# Fitting a nanobody to the helices of ribonuclease VapC

A binder at this site faced a mixed chemical problem: a largely helical surface where greasy side chains, which favor burial, lay among charged ones, which need water or a polar partner. The target was ribonuclease VapC from Candidatus Pacearchaeota, and the binder was a nanobody with three binding loops, CDR1 to CDR3.

Target sequence: MRAMIYIDANIFIYSVLDKGDKGKMCKKILTDVALQRLEGCTSPLTWDEVVYTLKKHAPIDEVISQSKEFLKFPNLNFLSTNEQVLNEANELWIKHGLKPRDAIHAATAILNNCKEIISDDSDFDKIRELKRIKIK

Starting nanobody: EVQLVESGGGVVQPGGSLRLSCVASRIISIFGLMAWYRQTPGNQRDWLATIFGEEYRAYADSVKGRFTVSRDNAKNTVYLQMNSLRPEDTALYYCRDLFSDYWGQGTLVTVSS

Predicted structure:
């Protein structure tokens, strides 16, 4: 089984909202997930961030459609967020000063043996257990 | 639920061109990932091209430069323009909504002298 790569919320957000090179690269990453070239995973928190941000930039009927498609994204593994994840996130927040949301993403990835996270957020570079893959 | 109908297949000589159409039963959203595949008897379906939204297109190495995927959202249609066709392109061609486990019926392309 290939190792999973954790996909941060900004990848999904940019794939919808960014019309330039960043958005195009995010679409490439997500296409590779859909085609099983990458074993992609994420968490329930990603849904919250995606929907919240899209509501600011699109009509509600588009956001509703996009939220349903997000939950059905082909070959994307949604990982659980439980008390163990929150305990790990709390330690990461204390140790590294990450934003709590980033700490939850990082904790979810670490506890599920993801060694890599795809993200535009350089704050993840503080975490030894994860290698951040930049959006080129 | 999306239903997909492929059309535009036929018989063409080597070096020729065809344009395949895939009509979807409902409006495909920006997240709608649409793909083209082909299948020869006794083989798995081979991925050829994907279109993601309006701007992102990806191609298999075997068809890059010869095939172009495009879409017309007003018609709920995805196209596969196939140029410089070769006998090895002879296959049953399918479109697929990558959010779905369902396939269209396919359209047959035969490239022969």
């Amino acid at each position: 089984m290939r190792a999973m790569i954790y996909i941060d919320a900004n990848i999904f957000i940019y794939s919808v909202l960014d019309k330039g090179d960043k958005g195009k690269m995010c679409k490439k990453i997500l296409t590779d997930v859909a085609l099983q070239r990458l074993e992609g995973c994420t968490s329930p928190l990603t849904w919250d961030e995606v929907v919240y941000t899209l509501k600011k930039h699109a009509p509600i009927d588009e956001v509703i459609s996009q939220s349903k498609e997000f939950l059905k994204f082909p070959n994307l593994n949604f990982l659980s967020t439980n008390e163990q994840v929150l305990n790990e996130a709390n330690e990461l927040w204390i140790k590294h000063g990450l934003k709590p949301r980033d700490a939850i993403h990082a904790a979810t990835a670490i506890l599920n043996n993801c060694k890599e996270i795809i993200s535009d957020d350089s704050d993840f570079d503080k975490i030894r257990e994860l290698k951040r893959i930049k959006i080129k | 639920e999306v239903q997909l109908v492929e059309s535009g297949g036929g018989v063409v000589q080597p070096g020729g061109s065809l344009r395949l159409s895939c009509v979807a039963s409902r409006i495909i959203s920006i997240f709608g990932l649409m793909a083209w595949y082909r299948q020869t008897p006794g083989n798995q379906r081979d991925w050829l091209a994907t279109i993601f939204g309006e701007e992102y297109r990806a191609y298999a190495d075997s068809v890059k430069g010869r095939f172009t995927v495009s879409r017309d959202n007003a018609k709920n249609t995805v196209y596969l323009q196939m140029n410089s066709l070769r006998p090895e392109d002879t296959a049953l061609y399918y479109c697929r909504d990558l959010f779905s486990d369902y396939w269209g019926q396919g359209t047959l392309v035969t490239v022969s002298s």

All structures and binding effects described here were computed, and none was measured. Residues are numbered sequentially along each chain, without an antibody numbering scheme. Each design mutated the incumbent, meaning the best nanobody so far.

## 1. L33Y/F99Y

For L33Y/F99Y, the model expected binding to fall sharply. Leu33 in CDR1 had rested on target Phe73, and Phe99 in CDR3 on target Glu69, Lys72, Phe73 and Pro74. Two larger, hydroxyl-bearing side chains may have crowded this shared patch, but no reliable pose emerged to show it.

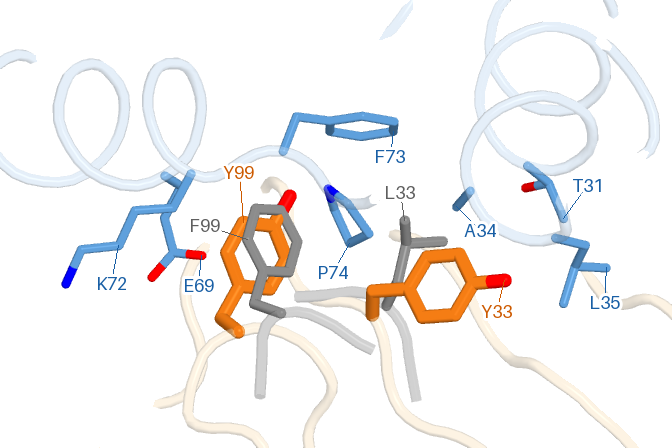
L33Y and F99Y near target Phe73 and Pro74, with old side chains gray, new ones orange and target residues blue. In every panel, a dashed line is a polar contact in that particular model; the text follows the consensus of the predictions, so the two can differ.

## 2. Y56S/F99I

Probably, Y56S/F99I left the nanobody binding far less tightly. Tyr56 in CDR2 had lain against target Lys27, Lys28 and Thr31, a surface serine is too short to cover. Position 99 lost its ring too, and the complex could not be modelled with confidence.

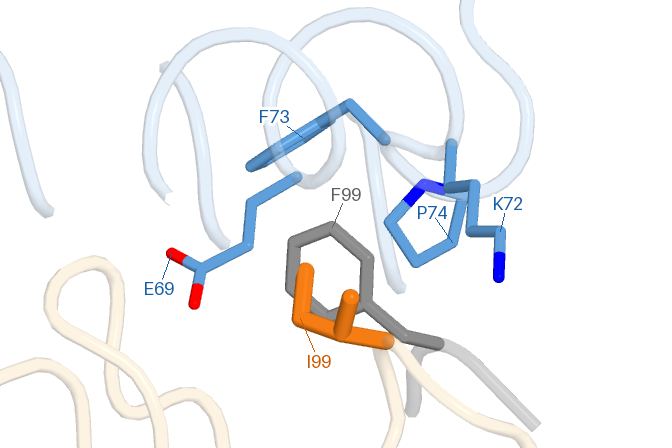
F99I beside target Glu69, Lys72, Phe73 and Pro74.

## 3. S29T/A58D

Our model estimated that S29T/A58D boosted binding. Thr29 in CDR1 kept serine's hydrogen bond to target Glu69. In CDR2, Ala58 had lacked a steady partner, whereas Asp58 formed a salt bridge with target Arg37, despite the like charge of target Asp32 nearby. The binder's Glu55 also paired with target Lys27. These charge pairs plausibly explained the gain, and the design became the incumbent.

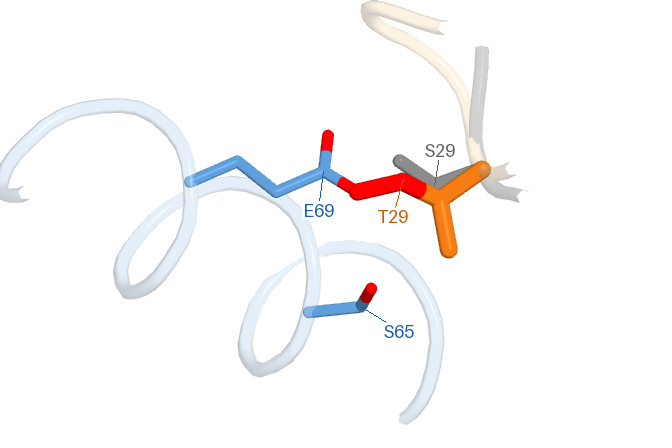
S29T beside target Ser65 and Glu69.

## 4. G53E/Y56D/F99Y

Compared with the incumbent, G53E/Y56D/F99Y showed a large predicted loss of affinity. Gly53 in CDR2 had only grazed target Lys27. Acids might seem suited to the lysines there, but this design also gave up Tyr56's ring and altered Phe99. With no dependable pose, the cause stayed unresolved.

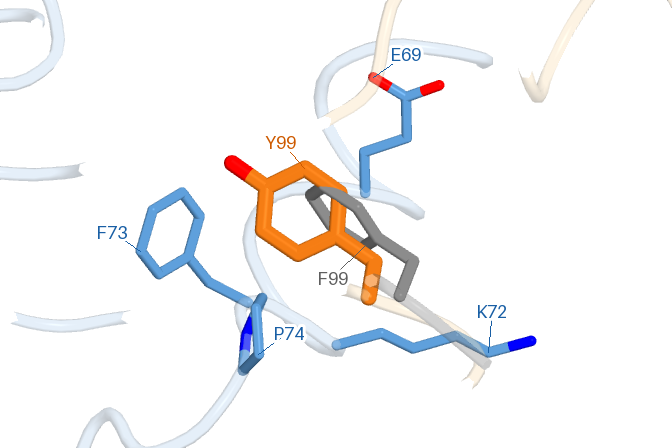
F99Y, overlaid on the earlier pose, near target Glu69, Lys72, Phe73 and Pro74.

## 5. F31V/Y56Q/F99V

Put simply, F31V/Y56Q/F99V was predicted to make the nanobody stick far less tightly. Phe31 in CDR1 had nestled against target Val16, Glu69 and Phe70, its backbone hydrogen-bonded to Glu69. Removing three aromatic rings at once probably sacrificed too much packing, and the resulting pose was uncertain.

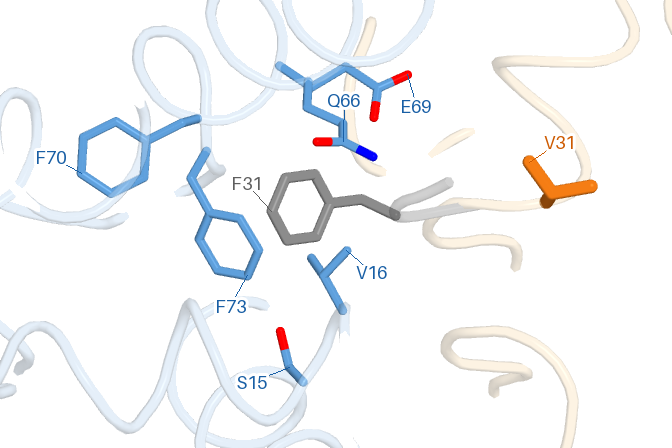
F31V, overlaid on the earlier pose, near target Val16, Glu69 and Phe70.

## 6. L33A/Y56L/D58G

For L33A/Y56L/D58G, the model expected a steep drop in binding. The binder's Leu33 had made only light contacts, but leucine replaced the ring at 56, and Gly58 had no charge to offer target Arg37. No trustworthy pose was available to separate these effects.

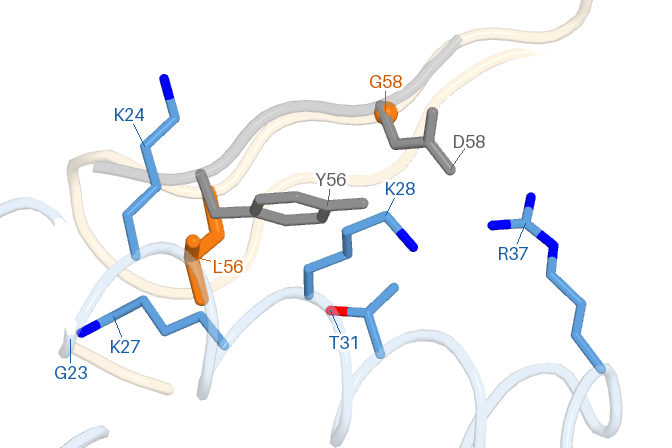
Y56L and D58G, overlaid on the earlier pose, near target Lys27, Lys28, Thr31 and Arg37.

## 7. T29I/D58P

T29I/D58P probably weakened binding greatly, and the model could not place the nanobody reliably. Isoleucine is branched like threonine but lacks a hydroxyl for target Glu69, while proline cannot pair with target Arg37 and constrains the backbone. Either change could have been costly.

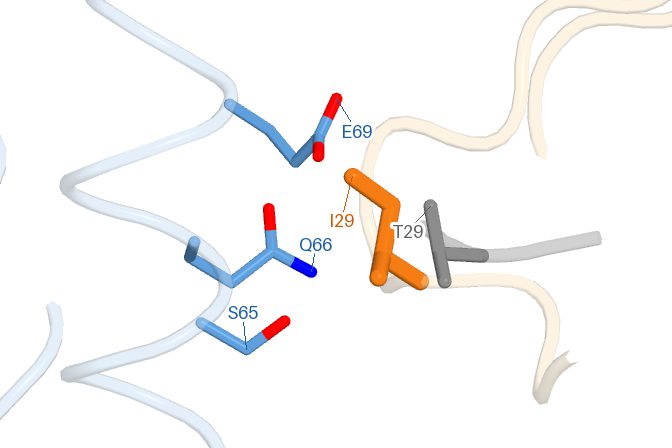
T29I beside target Ser65, Gln66 and Glu69.

## 8. I30L/L33A/F52L

Our model estimated that I30L/L33A/F52L greatly diminished binding. Ile30 in CDR1 had touched target Val16 and Gln66, and Phe52 in CDR2 had covered target Lys27 and Leu30. All three replacements were nonpolar, so shape or lost volume may have mattered, although the pose was too doubtful to tell.

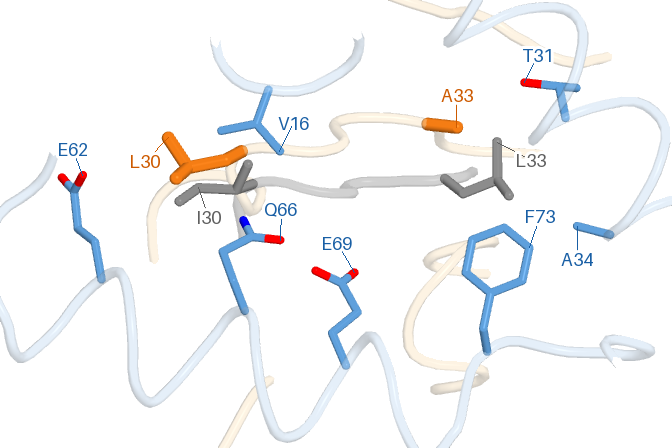
I30L and L33A near target Val16, Ala34, Gln66 and Phe73.

## 9. T29Q/Y56V

Relative to the incumbent, T29Q/Y56V lost predicted affinity. Gln29 merely brushed target Glu69, without threonine's hydrogen bond. Val56 touched target Lys24 and Lys27 but no longer Lys28 or Thr31, and the binder's Glu55 switched its salt bridge from Lys27 to Lys24. A small branched side chain seemed a poor substitute for a ring lying along the helix.

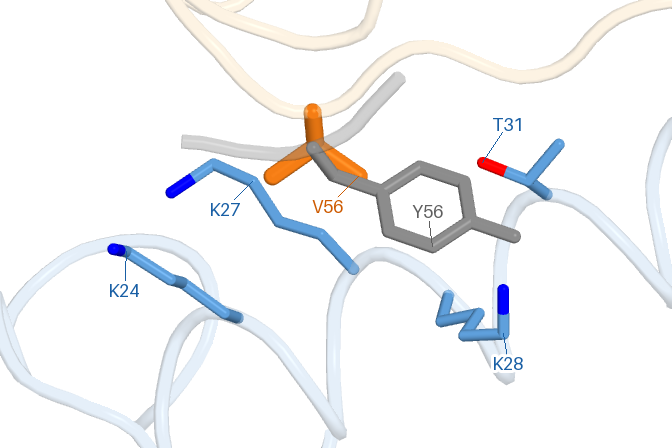
Y56V beside target Lys24, Lys27, Lys28 and Thr31.

## 10. I30V/T50F/E55N

In short, I30V/T50F/E55N gave a much looser predicted grip. Val30 kept target Gln66 but lost Val16, and neutral Asn55 in CDR2 gave up the salt bridge to target Lys27. Phe50, also in CDR2, added target Leu35 to threonine's contact with Thr31, and the binder's Leu33 settled on target Pro74. The extra packing apparently could not compensate.

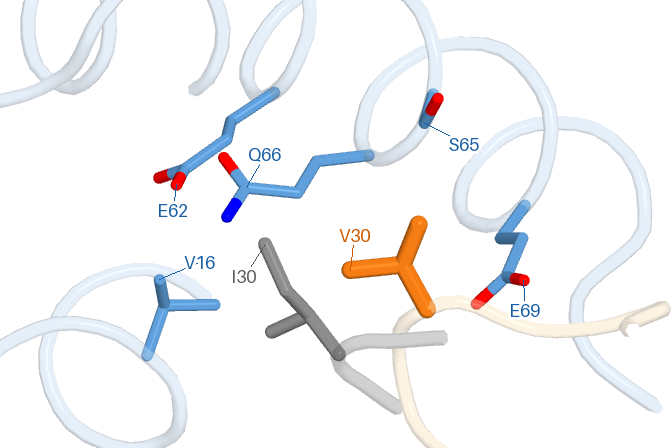
I30V near target Val16, Gln66 and Glu69.

## 11. Y56H/F99L

For Y56H/F99L, the model expected binding to fall a long way, and it offered no convincing pose. Histidine kept a smaller, more polar ring for target Lys27, Lys28 and Thr31, and leucine kept a greasy group for target Phe73. Such broad resemblance was not enough in this pairing.

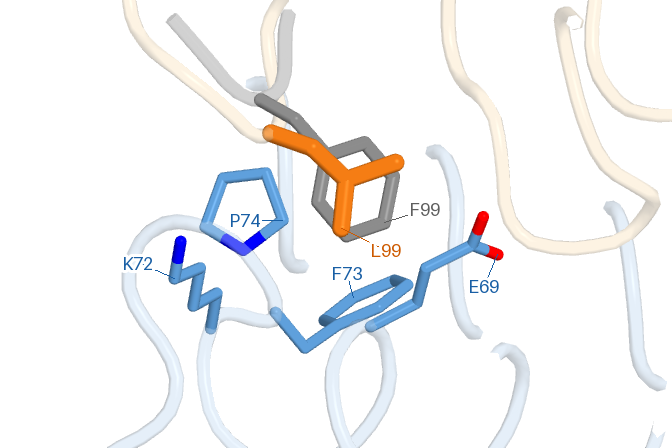
F99L beside target Glu69, Lys72, Phe73 and Pro74.

## 12. T29S/E55D

Probably, T29S/E55D left the nanobody binding more tightly. Asp55 retained the salt bridge to target Lys27 and added packing against Lys24, while Ser29 still touched target Glu69 but lost the hydrogen bond. The shorter acid may have fitted the lysines better, though the contacts explained the gain only partly. Both mutations were carried forward.

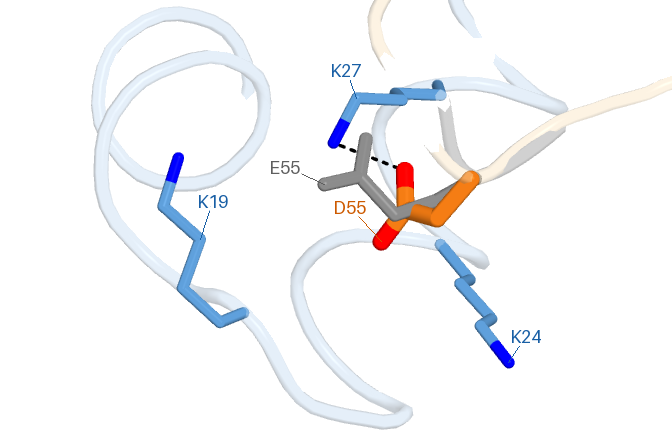
E55D near target Lys19, Lys24 and Lys27.

## 13. D58E/L98Y

Our model estimated that D58E/L98Y diminished binding. Glu58 preserved the bridge to target Arg37 but came near target Asp32, which Asp58 had avoided in this incumbent. In CDR3, Tyr98 pressed on target Leu35 and Pro74, which leucine had only skimmed. Repulsion or crowding was possible, but the contacts did not clearly explain the loss.

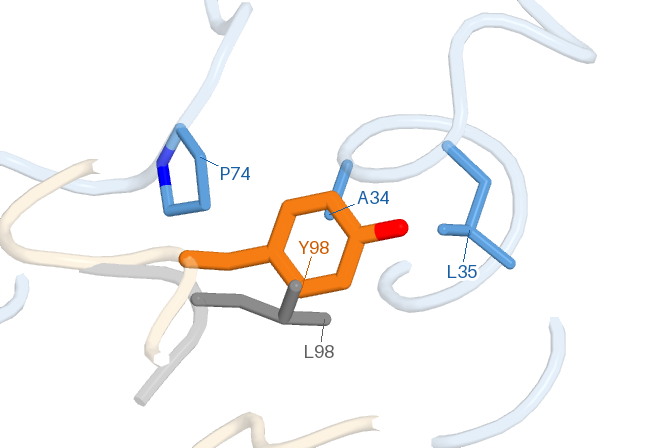
L98Y beside target Ala34, Leu35 and Pro74.

## 14. S29T/F52L/F99N

Against the incumbent, S29T/F52L/F99N showed a gain in predicted affinity. Thr29 hydrogen-bonded to target Glu69 through both side chain and backbone. Asn99 gave up the packing on target Phe73 and Pro74, kept Lys72, and hydrogen-bonded to the backbone of Glu69. Leu52 held target Lys27 but lost Leu30.

Elsewhere, the binder's Arg26 formed a salt bridge with Glu69 and its Phe31 reached target Phe12, while its Thr50 left target Thr31. A smaller residue at 99 may have let CDR1 seat more closely, though no mutation was isolated. This design became the incumbent.

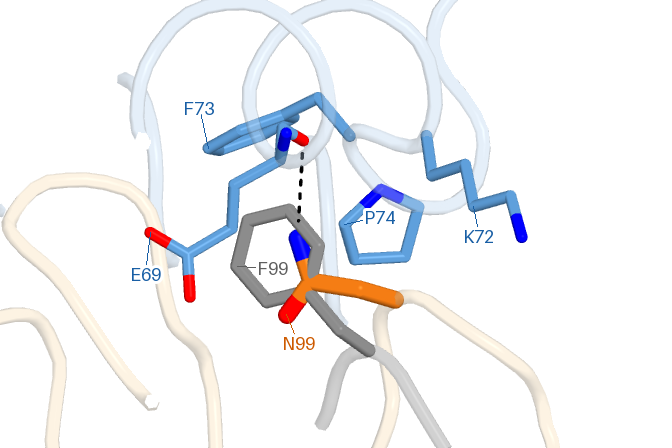
F99N beside target Glu69, Lys72, Phe73 and Pro74.

## 15. I27N/I30H/N99Y

Put simply, I27N/I30H/N99Y made the modelled binder stick far less tightly. In CDR1, Asn27 lost isoleucine's faint contact with target Glu69, and His30 lost both target Val16 and the backbone bond to Glu69. Tyr99 regained target Phe73 and Pro74 but lacked asparagine's hydrogen bond. The binder's Phe31 withdrew from target Phe12 and Val50, suggesting a shallower fit.

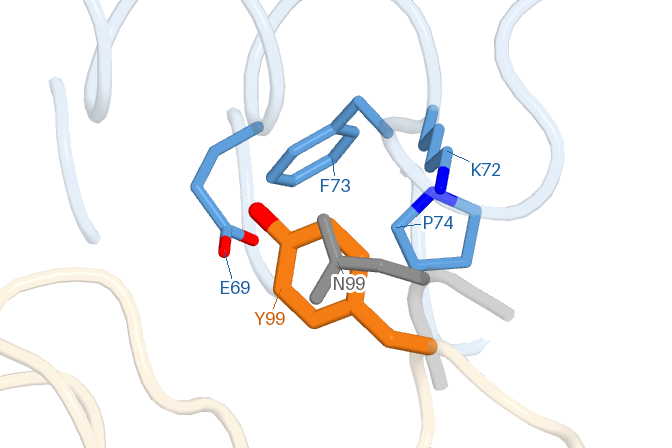
N99Y beside target Glu69, Lys72, Phe73 and Pro74.

## 16. T29P/G32A/N99S

For T29P/G32A/N99S, the model expected much weaker binding. Pro29, with neither hydroxyl nor backbone NH, merely rested on target Ser65 and Glu69. In CDR1, Ala32 lost glycine's backbone bond to Glu69, and Arg26 lost its salt bridge. Ser99 did hydrogen-bond to Glu69, but the binder's Asp97 now lay near that like charge. The acid had seemingly lost too many partners.

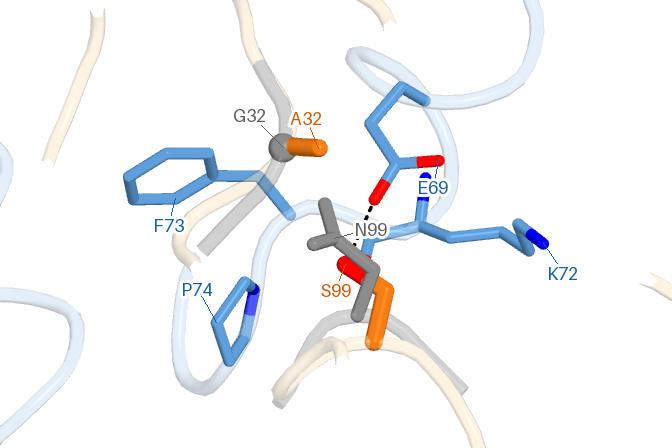
N99S and G32A near target Glu69, Lys72, Phe73 and Pro74.

## 17. G32Y/N99Y

G32Y/N99Y probably left the nanobody bound far more loosely. Tyr32 scarcely touched target Glu69, and the backbone bonds from binder positions 29, 30 and 32 to that residue all vanished. Tyr99 covered target Phe73 and Pro74, and CDR2 gained contacts with target Thr31, but this packing appeared a poor exchange.

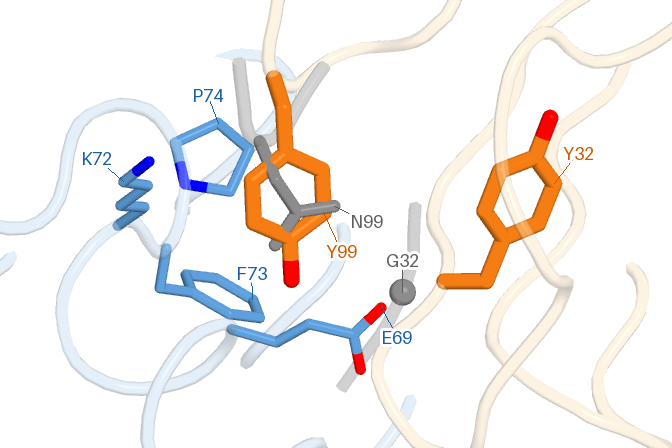
N99Y and G32Y near target Glu69, Lys72, Phe73 and Pro74.

## 18. I27T/N99Y

Our model estimated that I27T/N99Y sharply diminished binding. Thr27, like isoleucine, only grazed target Glu69. Tyr99 kept the hydrogen bond to Glu69's backbone and added packing on target Phe73 and Pro74, yet the binder's Thr29 and Ile30 lost their backbone bonds to Glu69. Since position 27 contributed so little contact, the bulky tyrosine was the likelier cause.

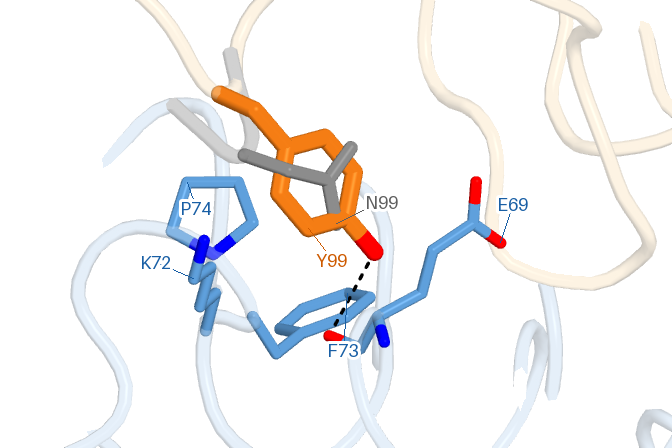
N99Y beside target Glu69, Lys72, Phe73 and Pro74.

## What this target wants from a binder

Design 14 was the best overall, with a confidently modelled interface and far better predicted binding than the start. It carried S29T/F52L/E55D/A58D/F99N.

Final nanobody: EVQLVESGGGVVQPGGSLRLSCVASRIITIFGLMAWYRQTPGNQRDWLATILGEDYRDYADSVKGRFTVSRDNAKNTVYLQMNSLRPEDTALYYCRDLNSDYWGQGTLVTVSS

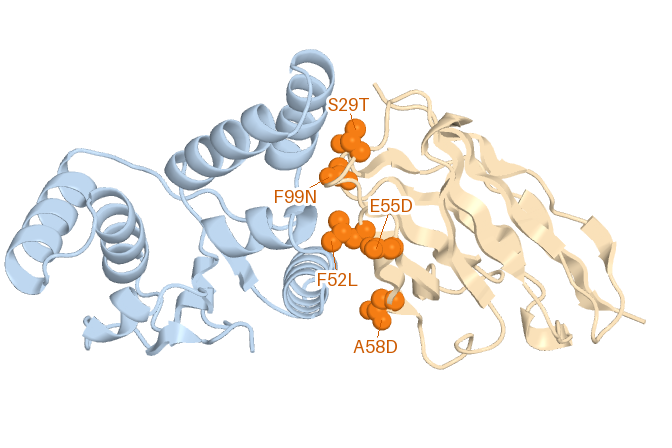
The final complex, with the target pale blue, the binder pale orange and side chains that differ from the start as orange spheres.

Above all, the predictions favored surrounding target Glu69 with polar partners: the binder's Arg26, a small hydroxyl side chain at 29, the backbone of residues 29 to 32 with glycine at 32, and a compact amide at 99. Beside this network, they favored nonpolar packing, with Ile30 on target Val16, Phe31 among target Phe12, Val16, Val50 and Phe70, and Leu33 on target Ala34, Phe73 and Pro74.

In CDR2, they favored Tyr56 lying along target Lys24, Lys27, Lys28 and Thr31, flanked by short acids: Asp55 for target Lys27 and Asp58 for target Arg37.

The predictions disfavored designs that replaced Tyr56, removed either acid, put tyrosine at 99, or disturbed the CDR1 backbone with proline at 29 or a side chain at 32. Because mutations always came in groups, these preferences remained inferences, but extra packing never rescued a design that lost CDR1's hydrogen bonds from the backbone to target Glu69.